# Shaping an antibody against a ComE-like DNA-binding protein

The target was the DNA uptake protein ComE-like DNA-binding protein from Halomonas, possibly a single domain of it.

Target sequence: MASQARDCIDLNSASVERLDELPHVGPARAEDIVRGRPWASPDELTRIGGIGSGRFEDIQESGLLCR

Starting antibody Fv, with each chain numbered sequentially: VH: EVQLQQSGVELVRAGSSVKMSCKASGYTFTEYFMNWVKQRPGQGLEWIGYNYPQEDYTAYNEKFKGKTTLTVDKSSSTAYMQLRSLTSEDSAVYFCARTEFYTGSSAMAYWGQGTTLTVSS VL: DIQMTQIPSSLSASLGDRVSISCRASQDVDEVLNWYQQKPDGTIKLLIYFASNLQSGVPSRFSGSGSGTDYSLTISNLEQEDIATYFCQQSDSSPRTFGGGTKLEIK

Co-folded model of the target and the binder:
């Protein structure tokens, strides 16, 4: 299992400020993430304006999301 | 129909506090972020912060953290902003505004009519 | 904070004109930019969200464009009701910030 669960960002519980640390996620998209909870999988993020497959891939590759 | 009805004009003395309200109707109050925005003549618009009532979450523009307290009363669907230690710099029109979701830009489509605050010495 | 610079600060145009208002951000805001209209009575409404999307109920003579640091609002076929002050606003970085406004008058 990958380490770092304590430091990872959980789409379903993280604060707006923590979500803002994700690539391509500023305050506006962080608010959309909070309002849209619960998220069943990270690829659902592509329904947020401005997050297409490329930016989603960057978010995934950041390694910041919890597993 | 979504409506945001703000409390009336405030004339207050420097050094005191004031609390103004924004009553929401026409939607489920707890599901949306409620923003506050300050407008002084010649200074434009400044974002103060918001409440997200569903998660009891509050965020502030750092510039306003020591000046403002943002609260909500879920039972009355009302957001409140308290300003303390008033000075002439606080004289402005204050708006509440609801964030629209999935715009990708936190656009605010519904605005209250504004509350004018005048701080006198 | 991201500085939003609007040009011009005021604008005088004739009915039927096409006008454009510029908004420049001090850094890339990734199209996370909105446009608002404030009427002379002080009421504010959303015109454009996410750089180019027209808000429901807003006339199609309004349009938004841009990317990176440079954005614009265009009003074609200017009408009397368009007398207002126009503000851009970014939500890409906290705190969200507004441009200084562009006051539009009809001559």
């Amino acid at each position: 299992m990958a380490s770092q669960a304590r430091d990872c960002i959980d789409l379903n519980s993280a604060s707006v400020e923590r979500l803002d640390e994700l690539p391509h996620v500023g305050p506006a998209r962080a608010e959309d993430i909070v309002r849209g909870r619960p998220w069943a999988s990270p690829d659902e993020l592509t329904r947020i304006g401005g997050i297409g497959s490329g930016r989603f891939e960057d978010i995934q590759e950041s390694g910041l999301l919890c597993r | 129909e979504v409506q945001l009805q703000q409390s009336g004009v405030e004339l207050v003395r420097a050094g005191s506090s004031v609390k103004m309200s924004c009553k929401a109707s026409g939607y489920t109050f707890t599901e949306y972020f409620m923003n506050w925005v300050k407008q002084r003549p010649g200074q434009g618009l400044e974002w103060i912060g918001y409440n997200y009532p569903q998660e009891d979450y509050t965020a502030y523009n750092e510039k306003f953290k020591g000046k403002t307290t943002l609260t909500v009363d879920k039972s009355s669907s009302t957001a409140y902003m308290q300003l303390r230690s008033l000075t002439s710099e606080d004289s402005a029109v204050y708006f509440c505004a609801r964030t629209e979701f999935y715009t990708g830009s936190s656009a605010m489509a519904y605005w209250g009519q504004g509350t004018t605050l005048t701080v006198s010495s | 904070d991201i500085q939003m610079t609007q040009i011009p600060s005021s604008l005088s145009a004739s009915l039927g004109d096409r006008v454009s208002i510029s908004c420049r951000a001090s850094q890339d805001v990734d199209e996370v930019l909105n446009w608002y209209q404030q009427k002379p009575d002080g009421t504010i409404k959303l015109l454009i969200y996410f750089a180019s999307n027209l808000q429901s109920g807003v006339p199609s003579r309004f349009s938004g464009s841009g990317s990176g640091t440079d954005y614009s609002l265009t009003i074609s076929n200017l009408e009397q009701e368009d007398i207002a002050t126009y503000f851009c606003q970014q939500s890409d970085s906290s705190p969200r910030t507004f441009g200084g406004g562009t006051k539009l008058e009809i001559k």

All structures and binding outcomes here were computed predictions, not measurements.

## The heavy and light CDR3 loops

The first trial combined heavy T103N + S106L with light S94D. Heavy Ser106 had hydrogen-bonded to target Ala28 and Glu31, while heavy Thr103 and light Ser94 only grazed the target. The swaps were predicted to improve binding, and this design became the current lead.

In a shifted pose, heavy Leu106 lay against target Glu31 and Asp32, and heavy Asn103 brushed target Arg47. Light Asp94 met target Pro27 and hydrogen-bonded to the backbone of neighboring Ala28. A closer fit around the start of this target helix may explain the gain, though no swap was tested alone.

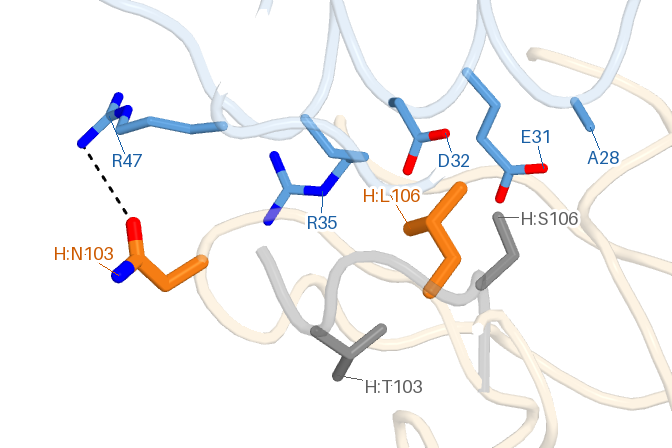
Heavy S106L + T103N near target Glu31, Asp32 and Arg47, with the old binder laid onto the new pose (old side chains gray, new ones orange, target residues blue). These views use one predicted model apiece and draw its polar contacts as dashes; a bond that most other predictions lack is treated as absent in the text.

The second trial made heavy E31Y and light D92N + D94E. Heavy Glu31 had skimmed target Arg35, light Asp92 had formed a salt bridge with target Arg29, and light Asp94 had bonded to the target's Ala28 backbone. The predicted effect was strongly negative, and no reliable pose emerged. Neutralizing one aspartate and lengthening the other may have loosened the light chain's hold.

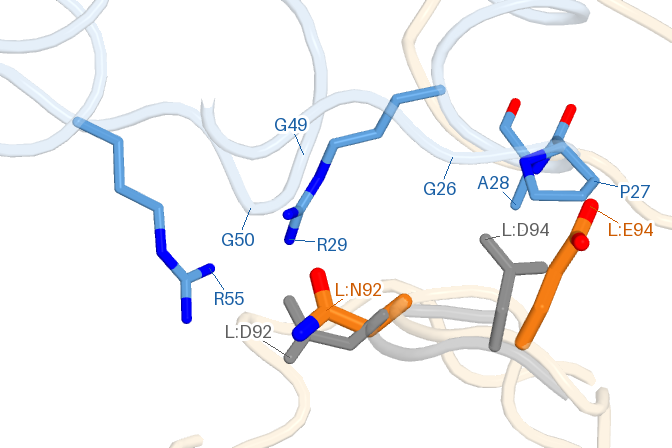
Light D92N + D94E, overlaid on the earlier pose near target Pro27, Ala28 and Arg29.

Next came heavy Y32H + L106Y. Heavy Tyr32 had packed against and hydrogen-bonded to target Arg35, and heavy Leu106 had covered target Glu31 and Asp32. This pair was predicted to weaken binding greatly. The antibody could not be placed with confidence, so crowding of the helix by the bulkier tyrosine was only a possibility.

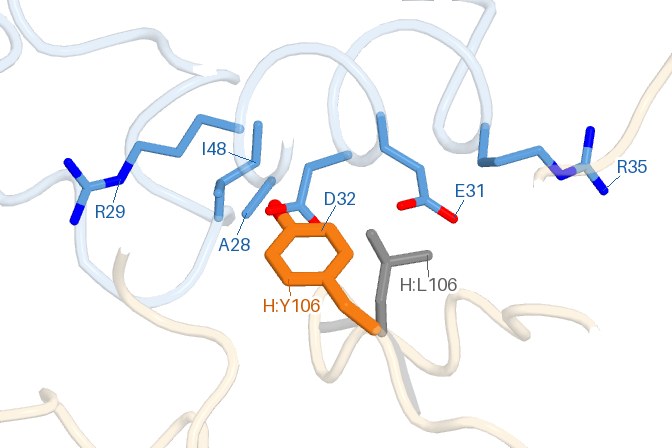
Heavy L106Y, overlaid on the earlier pose near target Ala28, Glu31 and Asp32.

## Heavy CDR2 and the light CDR3 aspartates

Heavy Y57V was then paired with light D94L. Heavy Tyr57 had rested on target Val16 and Glu17 and hydrogen-bonded to target Asp20, while light Asp94 had engaged target Pro27 and Ala28. The variant was predicted to bind far more weakly, with no dependable pose. Neither new side chain could form hydrogen bonds, a plausible handicap at these partly polar sites.

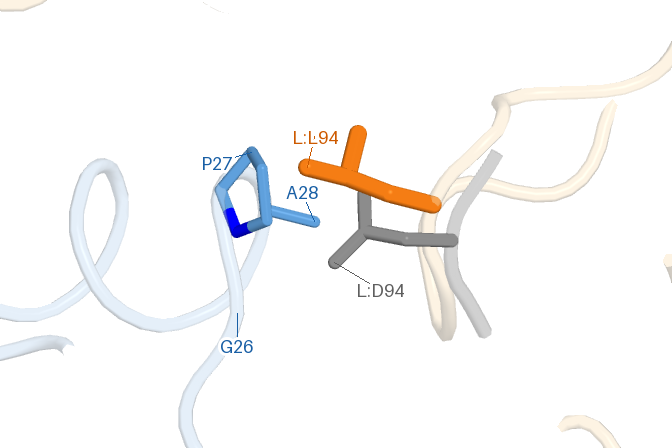
Light D94L, overlaid on the earlier pose beside target Gly26, Pro27 and Ala28.

The fifth trial joined heavy Y57D + F101Y to light D92R. Heavy Tyr57 had touched target Val16, Glu17 and Asp20; heavy Phe101, target Asp32, Arg35 and Gly36; and light Asp92, target Arg29. Together the swaps were predicted to impair binding severely, leaving the pose uncertain. Repulsion was a reasonable suspect, since they put an acid near target acids and an arginine near a target arginine.

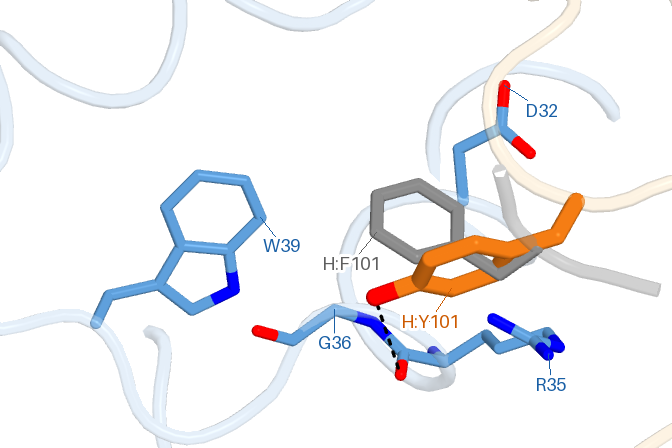
Heavy F101Y with target Asp32, Arg35, Gly36 and Trp39.

## Around the target's arginines

Heavy Y32W and light D92W followed, replacing a hydrogen-bond partner of target Arg35 and a salt-bridge partner of target Arg29. The predicted effect was strongly positive, and both swaps entered the current lead.

Heavy Trp32 lay against target Arg35. Light Trp92 gave up the salt bridge but packed against target Gly50 and Arg55, with backbone hydrogen bonds to target Arg29 and Arg55. Broad aromatic rings pair well with arginine's flat, charged tip, which may have helped at either site.

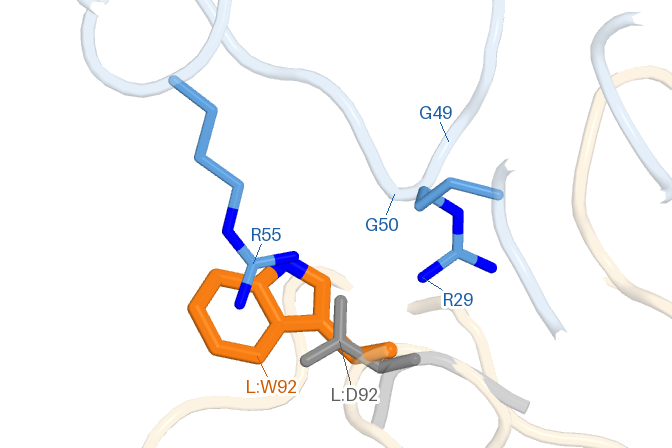
Light D92W among target Arg29, Gly49, Gly50 and Arg55.

The seventh trial tested heavy T99F + N103K with light D30Q. Heavy Thr99 had hydrogen-bonded to target Glu31, and heavy Asn103 had shared a backbone hydrogen bond with target Gly49, which light Asp30 grazed. Binding was predicted to weaken sharply. Heavy Phe99 still touched target Glu31, but both bonds disappeared, and light Gln30 made no lasting contact. Those lost bonds, or the positive charge of heavy Lys103 near target Arg47, may have been responsible.

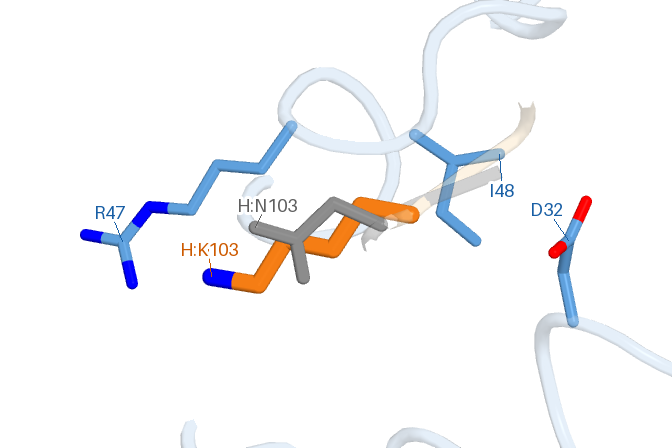
Heavy N103K near target Asp32, Arg47 and Ile48.

## The heavy chain against the target helices

Heavy F33R + E55T + Y57M changed three residues touching target Val16. Heavy Phe33 had also reached target Glu31, Val34 and Arg35, and heavy Glu55 had bonded to the target's Val16 backbone. The design was predicted to bind much more weakly and had no trustworthy pose. Stripping aromatic rings from the target's hydrophobic valine patch probably contributed.

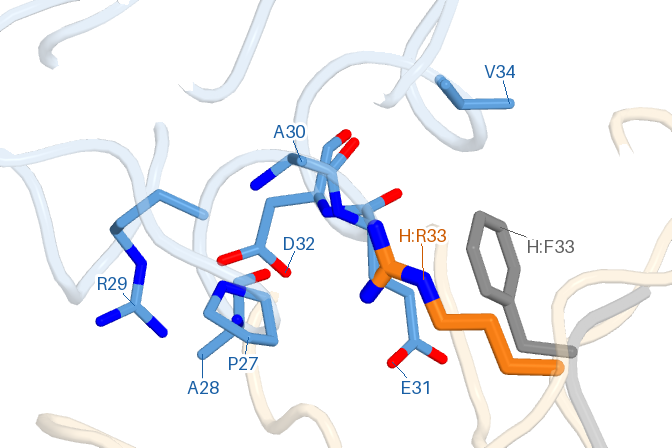
Heavy F33R, overlaid on the earlier pose near target Pro27, Glu31 and Val34.

The ninth trial made heavy Y52G + G104L + L106R. Heavy Tyr52 had covered target Val16 and Val34, heavy Gly104 had skimmed target Arg29, Asp32, Ile48 and Gly49, and heavy Leu106 had met target Ala28, Glu31 and Asp32. The swaps were predicted to impair binding greatly, and no clear pose remained. They may have opened a gap over the valines while overfilling the space beside heavy CDR3.

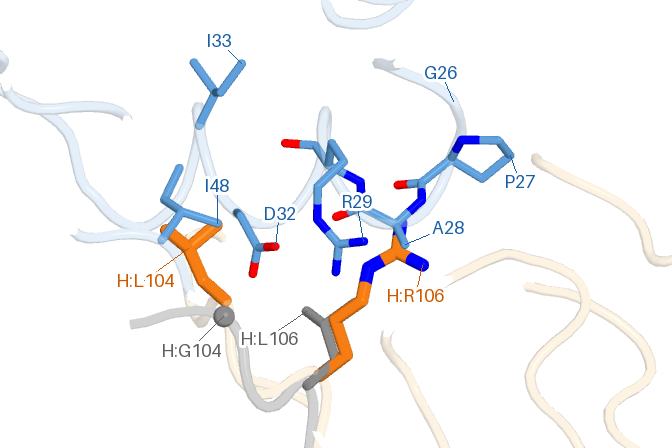
Heavy G104L + L106R, overlaid on the earlier pose near target Ala28, Arg29, Asp32 and Ile48.

Heavy W32Y + L106S came next, with light W92N. Heavy Trp32 and light Trp92 had leaned on target Arg35 and Arg55 respectively, and heavy Leu106 on the helix around target Glu31. The predicted effect was large and negative. The pose shifted, heavy Tyr32 and light Asn92 made only glancing contact, and heavy Tyr50 left target Pro27. Heavy Ser106 regained its hydrogen bond to target Glu31, apparently too little to offset the lost packing.

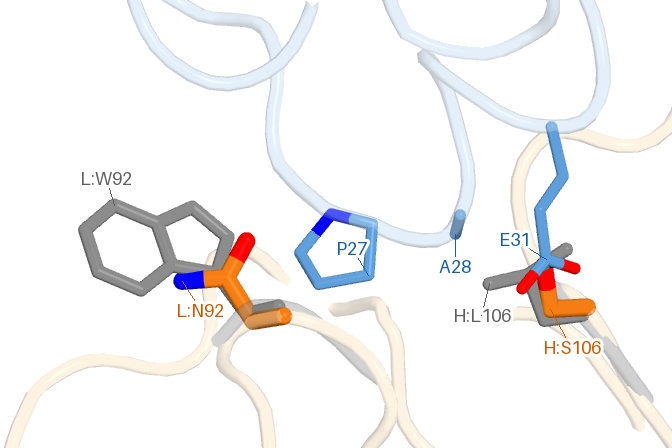
Heavy L106S and light W92N near target Pro27, Ala28 and Glu31, with the old binder laid onto the new pose.

## Light CDR3 beside target Pro27

The eleventh trial combined heavy G104N with light S91A + D94M. Heavy Gly104 had sat near target Asp32 and Gly49, light Ser91 had bonded through its backbone to target Arg29, and light Asp94 had fitted against target Gly26, Pro27 and Ala28. This set was predicted to weaken binding substantially, with the pose unresolved. Methionine could not replace aspartate's hydrogen bonding, and asparagine may have needed more room than glycine left.

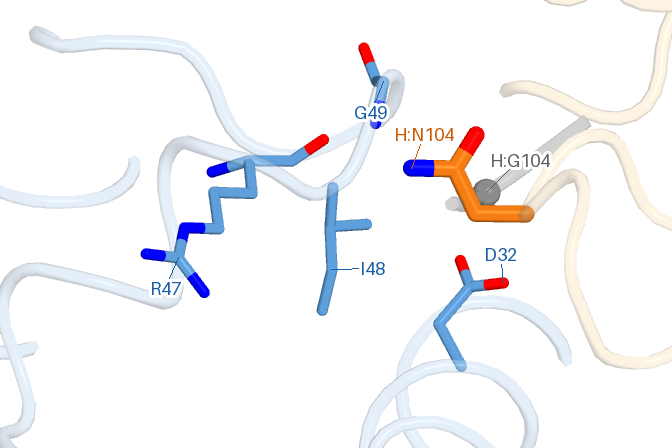
Heavy G104N, overlaid on the earlier pose near target Asp32, Arg47, Ile48 and Gly49.

Heavy Y57F and light D94E were tried next. The tyrosine had lain against target Val16 and Glu17, and the aspartate had bonded to the target's Ala28 backbone. The variant was predicted to bind far more weakly. No convincing pose was available to explain why, but the result suggested that the tyrosine's hydroxyl, the aspartate's short reach or both mattered.

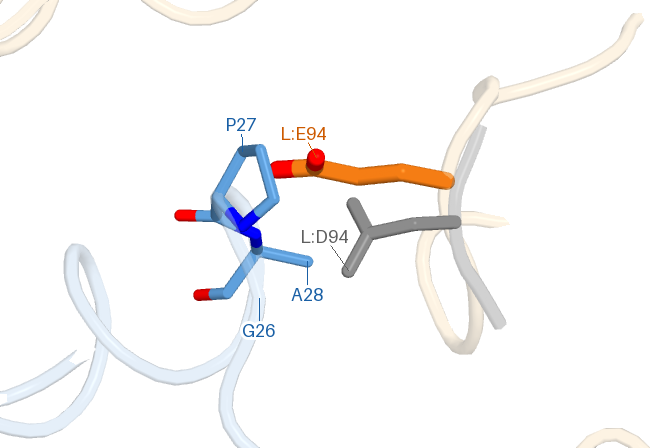
Light D94E, overlaid on the earlier pose beside target Gly26, Pro27 and Ala28.

## Around target Glu31 and Asp32

Heavy N103D + L106S changed the asparagine whose backbone bonded to target Gly49 and the leucine lying across target Ala28, Glu31 and Asp32. The pair was predicted to impair binding markedly. The pose moved, and heavy Asp103 only brushed target Gly49 and the similarly charged target Asp32. As in the other designs with heavy Ser106, heavy Glu55 paired with target Arg37 and heavy Tyr50 lacked its hold on target Pro27. That pattern suggested the leucine helped set the antibody's orientation.

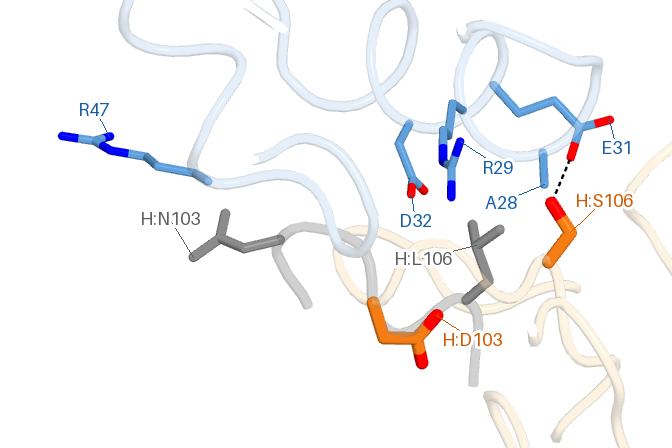
Heavy N103D + L106S with target Ala28, Glu31, Asp32 and Arg47.

The fourteenth trial made heavy N35P + L106I and light R96I. All three old residues had met target Glu31: heavy Asn35 faintly, heavy Leu106 by packing and light Arg96 through a salt bridge. The predicted effect was negative. Heavy Ile106 still covered target Glu31 and Asp32, but heavy Pro35 and light Ile96 had no stable target contact. The missing salt bridge was a likely cost, although proline may also have disturbed the heavy backbone.

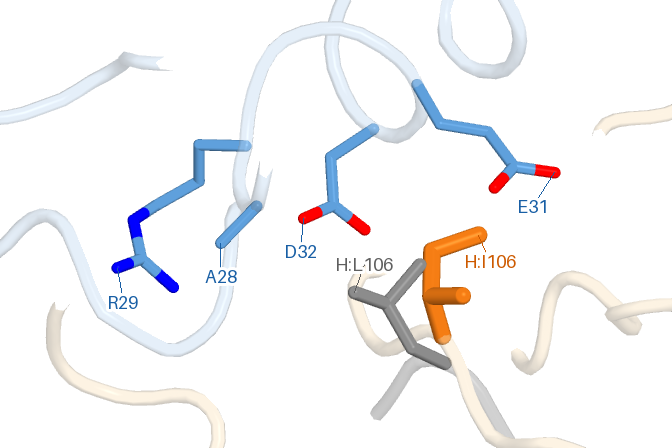
Heavy L106I beside target Ala28, Arg29, Glu31 and Asp32.

## The light chain and the target's glycine loop

Light D30N + Q55E + W92D followed. Light Asp30 had grazed target Gly49, light Gln55 had made no steady contact, and light Trp92 had rested on target Gly50 and Arg55. This design was predicted to bind more tightly and became the current lead.

The restored light Asp92 formed salt bridges with target Arg29 and Arg55, while light Asn30 touched the target only faintly and light Glu55 had no lasting contact. Charge pairing plausibly helped, though the swaps were not separated. Light Trp92 was evidently dispensable, hinting that heavy Trp32 had mattered in their earlier joint gain.

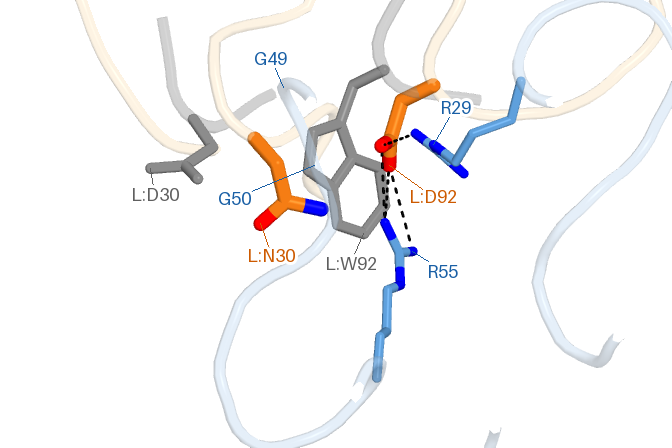
Light D30N + W92D with target Arg29, Gly49, Gly50 and Arg55.

The sixteenth trial paired heavy E31Q with light V32E. Heavy Glu31 had bonded through its backbone to target Arg35, and light Val32 had packed against target Gly49. The swaps were predicted to weaken binding greatly. Heavy Gln31 kept the backbone bond. Light Glu32 gained hydrogen bonds to the backbone of target Gly49 and Gly50 but sat close to target Asp32, and repulsion between the acids probably outweighed them.

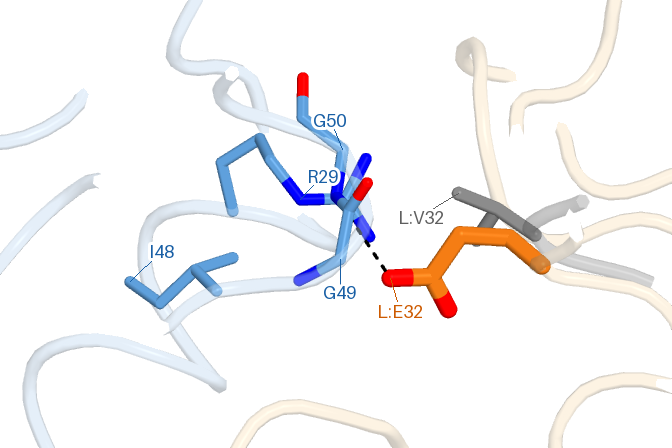
Light V32E near target Arg29, Ile48, Gly49 and Gly50.

## The whole interface

The best design came from the fifteenth trial and carried heavy Y32W + T103N + S106L and light D30N + Q55E + S94D. It was predicted to bind far more tightly than the starting antibody, with a confidently modelled interface.

Final sequence: VH: EVQLQQSGVELVRAGSSVKMSCKASGYTFTEWFMNWVKQRPGQGLEWIGYNYPQEDYTAYNEKFKGKTTLTVDKSSSTAYMQLRSLTSEDSAVYFCARTEFYNGSLAMAYWGQGTTLTVSS VL: DIQMTQIPSSLSASLGDRVSISCRASQDVNEVLNWYQQKPDGTIKLLIYFASNLESGVPSRFSGSGSGTDYSLTISNLEQEDIATYFCQQSDSDPRTFGGGTKLEIK

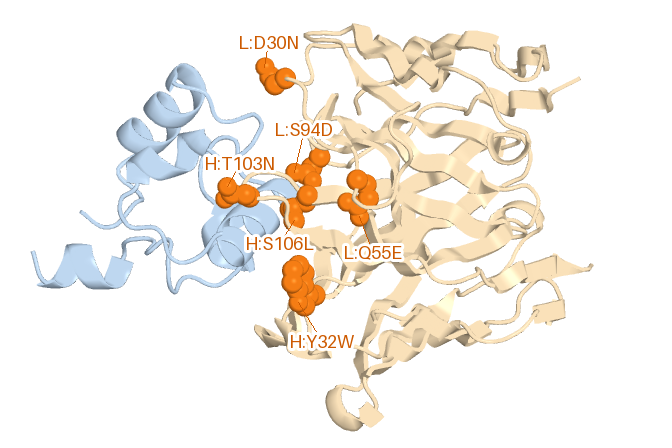
The final complex, with the target pale blue, the binder pale orange and side chains that differ from the start as orange spheres.

Because swaps always came in groups, preferences at single positions remained inferences. Along the target helix bearing Glu31, the predictions favored leucine at heavy 106, polar partners for that glutamate at heavy Thr99 and light Arg96, and aromatic rings at heavy Trp32 and Phe101 against target Arg35. They also favored keeping heavy Phe33, Tyr52 and Tyr57 over the patch formed by target Val16 and Val34, and heavy Tyr50 on target Pro27.

On the light chain, the predictions favored short acids: Asp94 against the target's Ala28 backbone, and Asp92 between target Arg29 and Arg55, where tryptophan was also accommodated. They disfavored designs with longer side chains at light 94, added bulk at heavy Gly104, serine, tyrosine or arginine at heavy 106, or like charges brought together, as with an acid at light 32 beside target Asp32.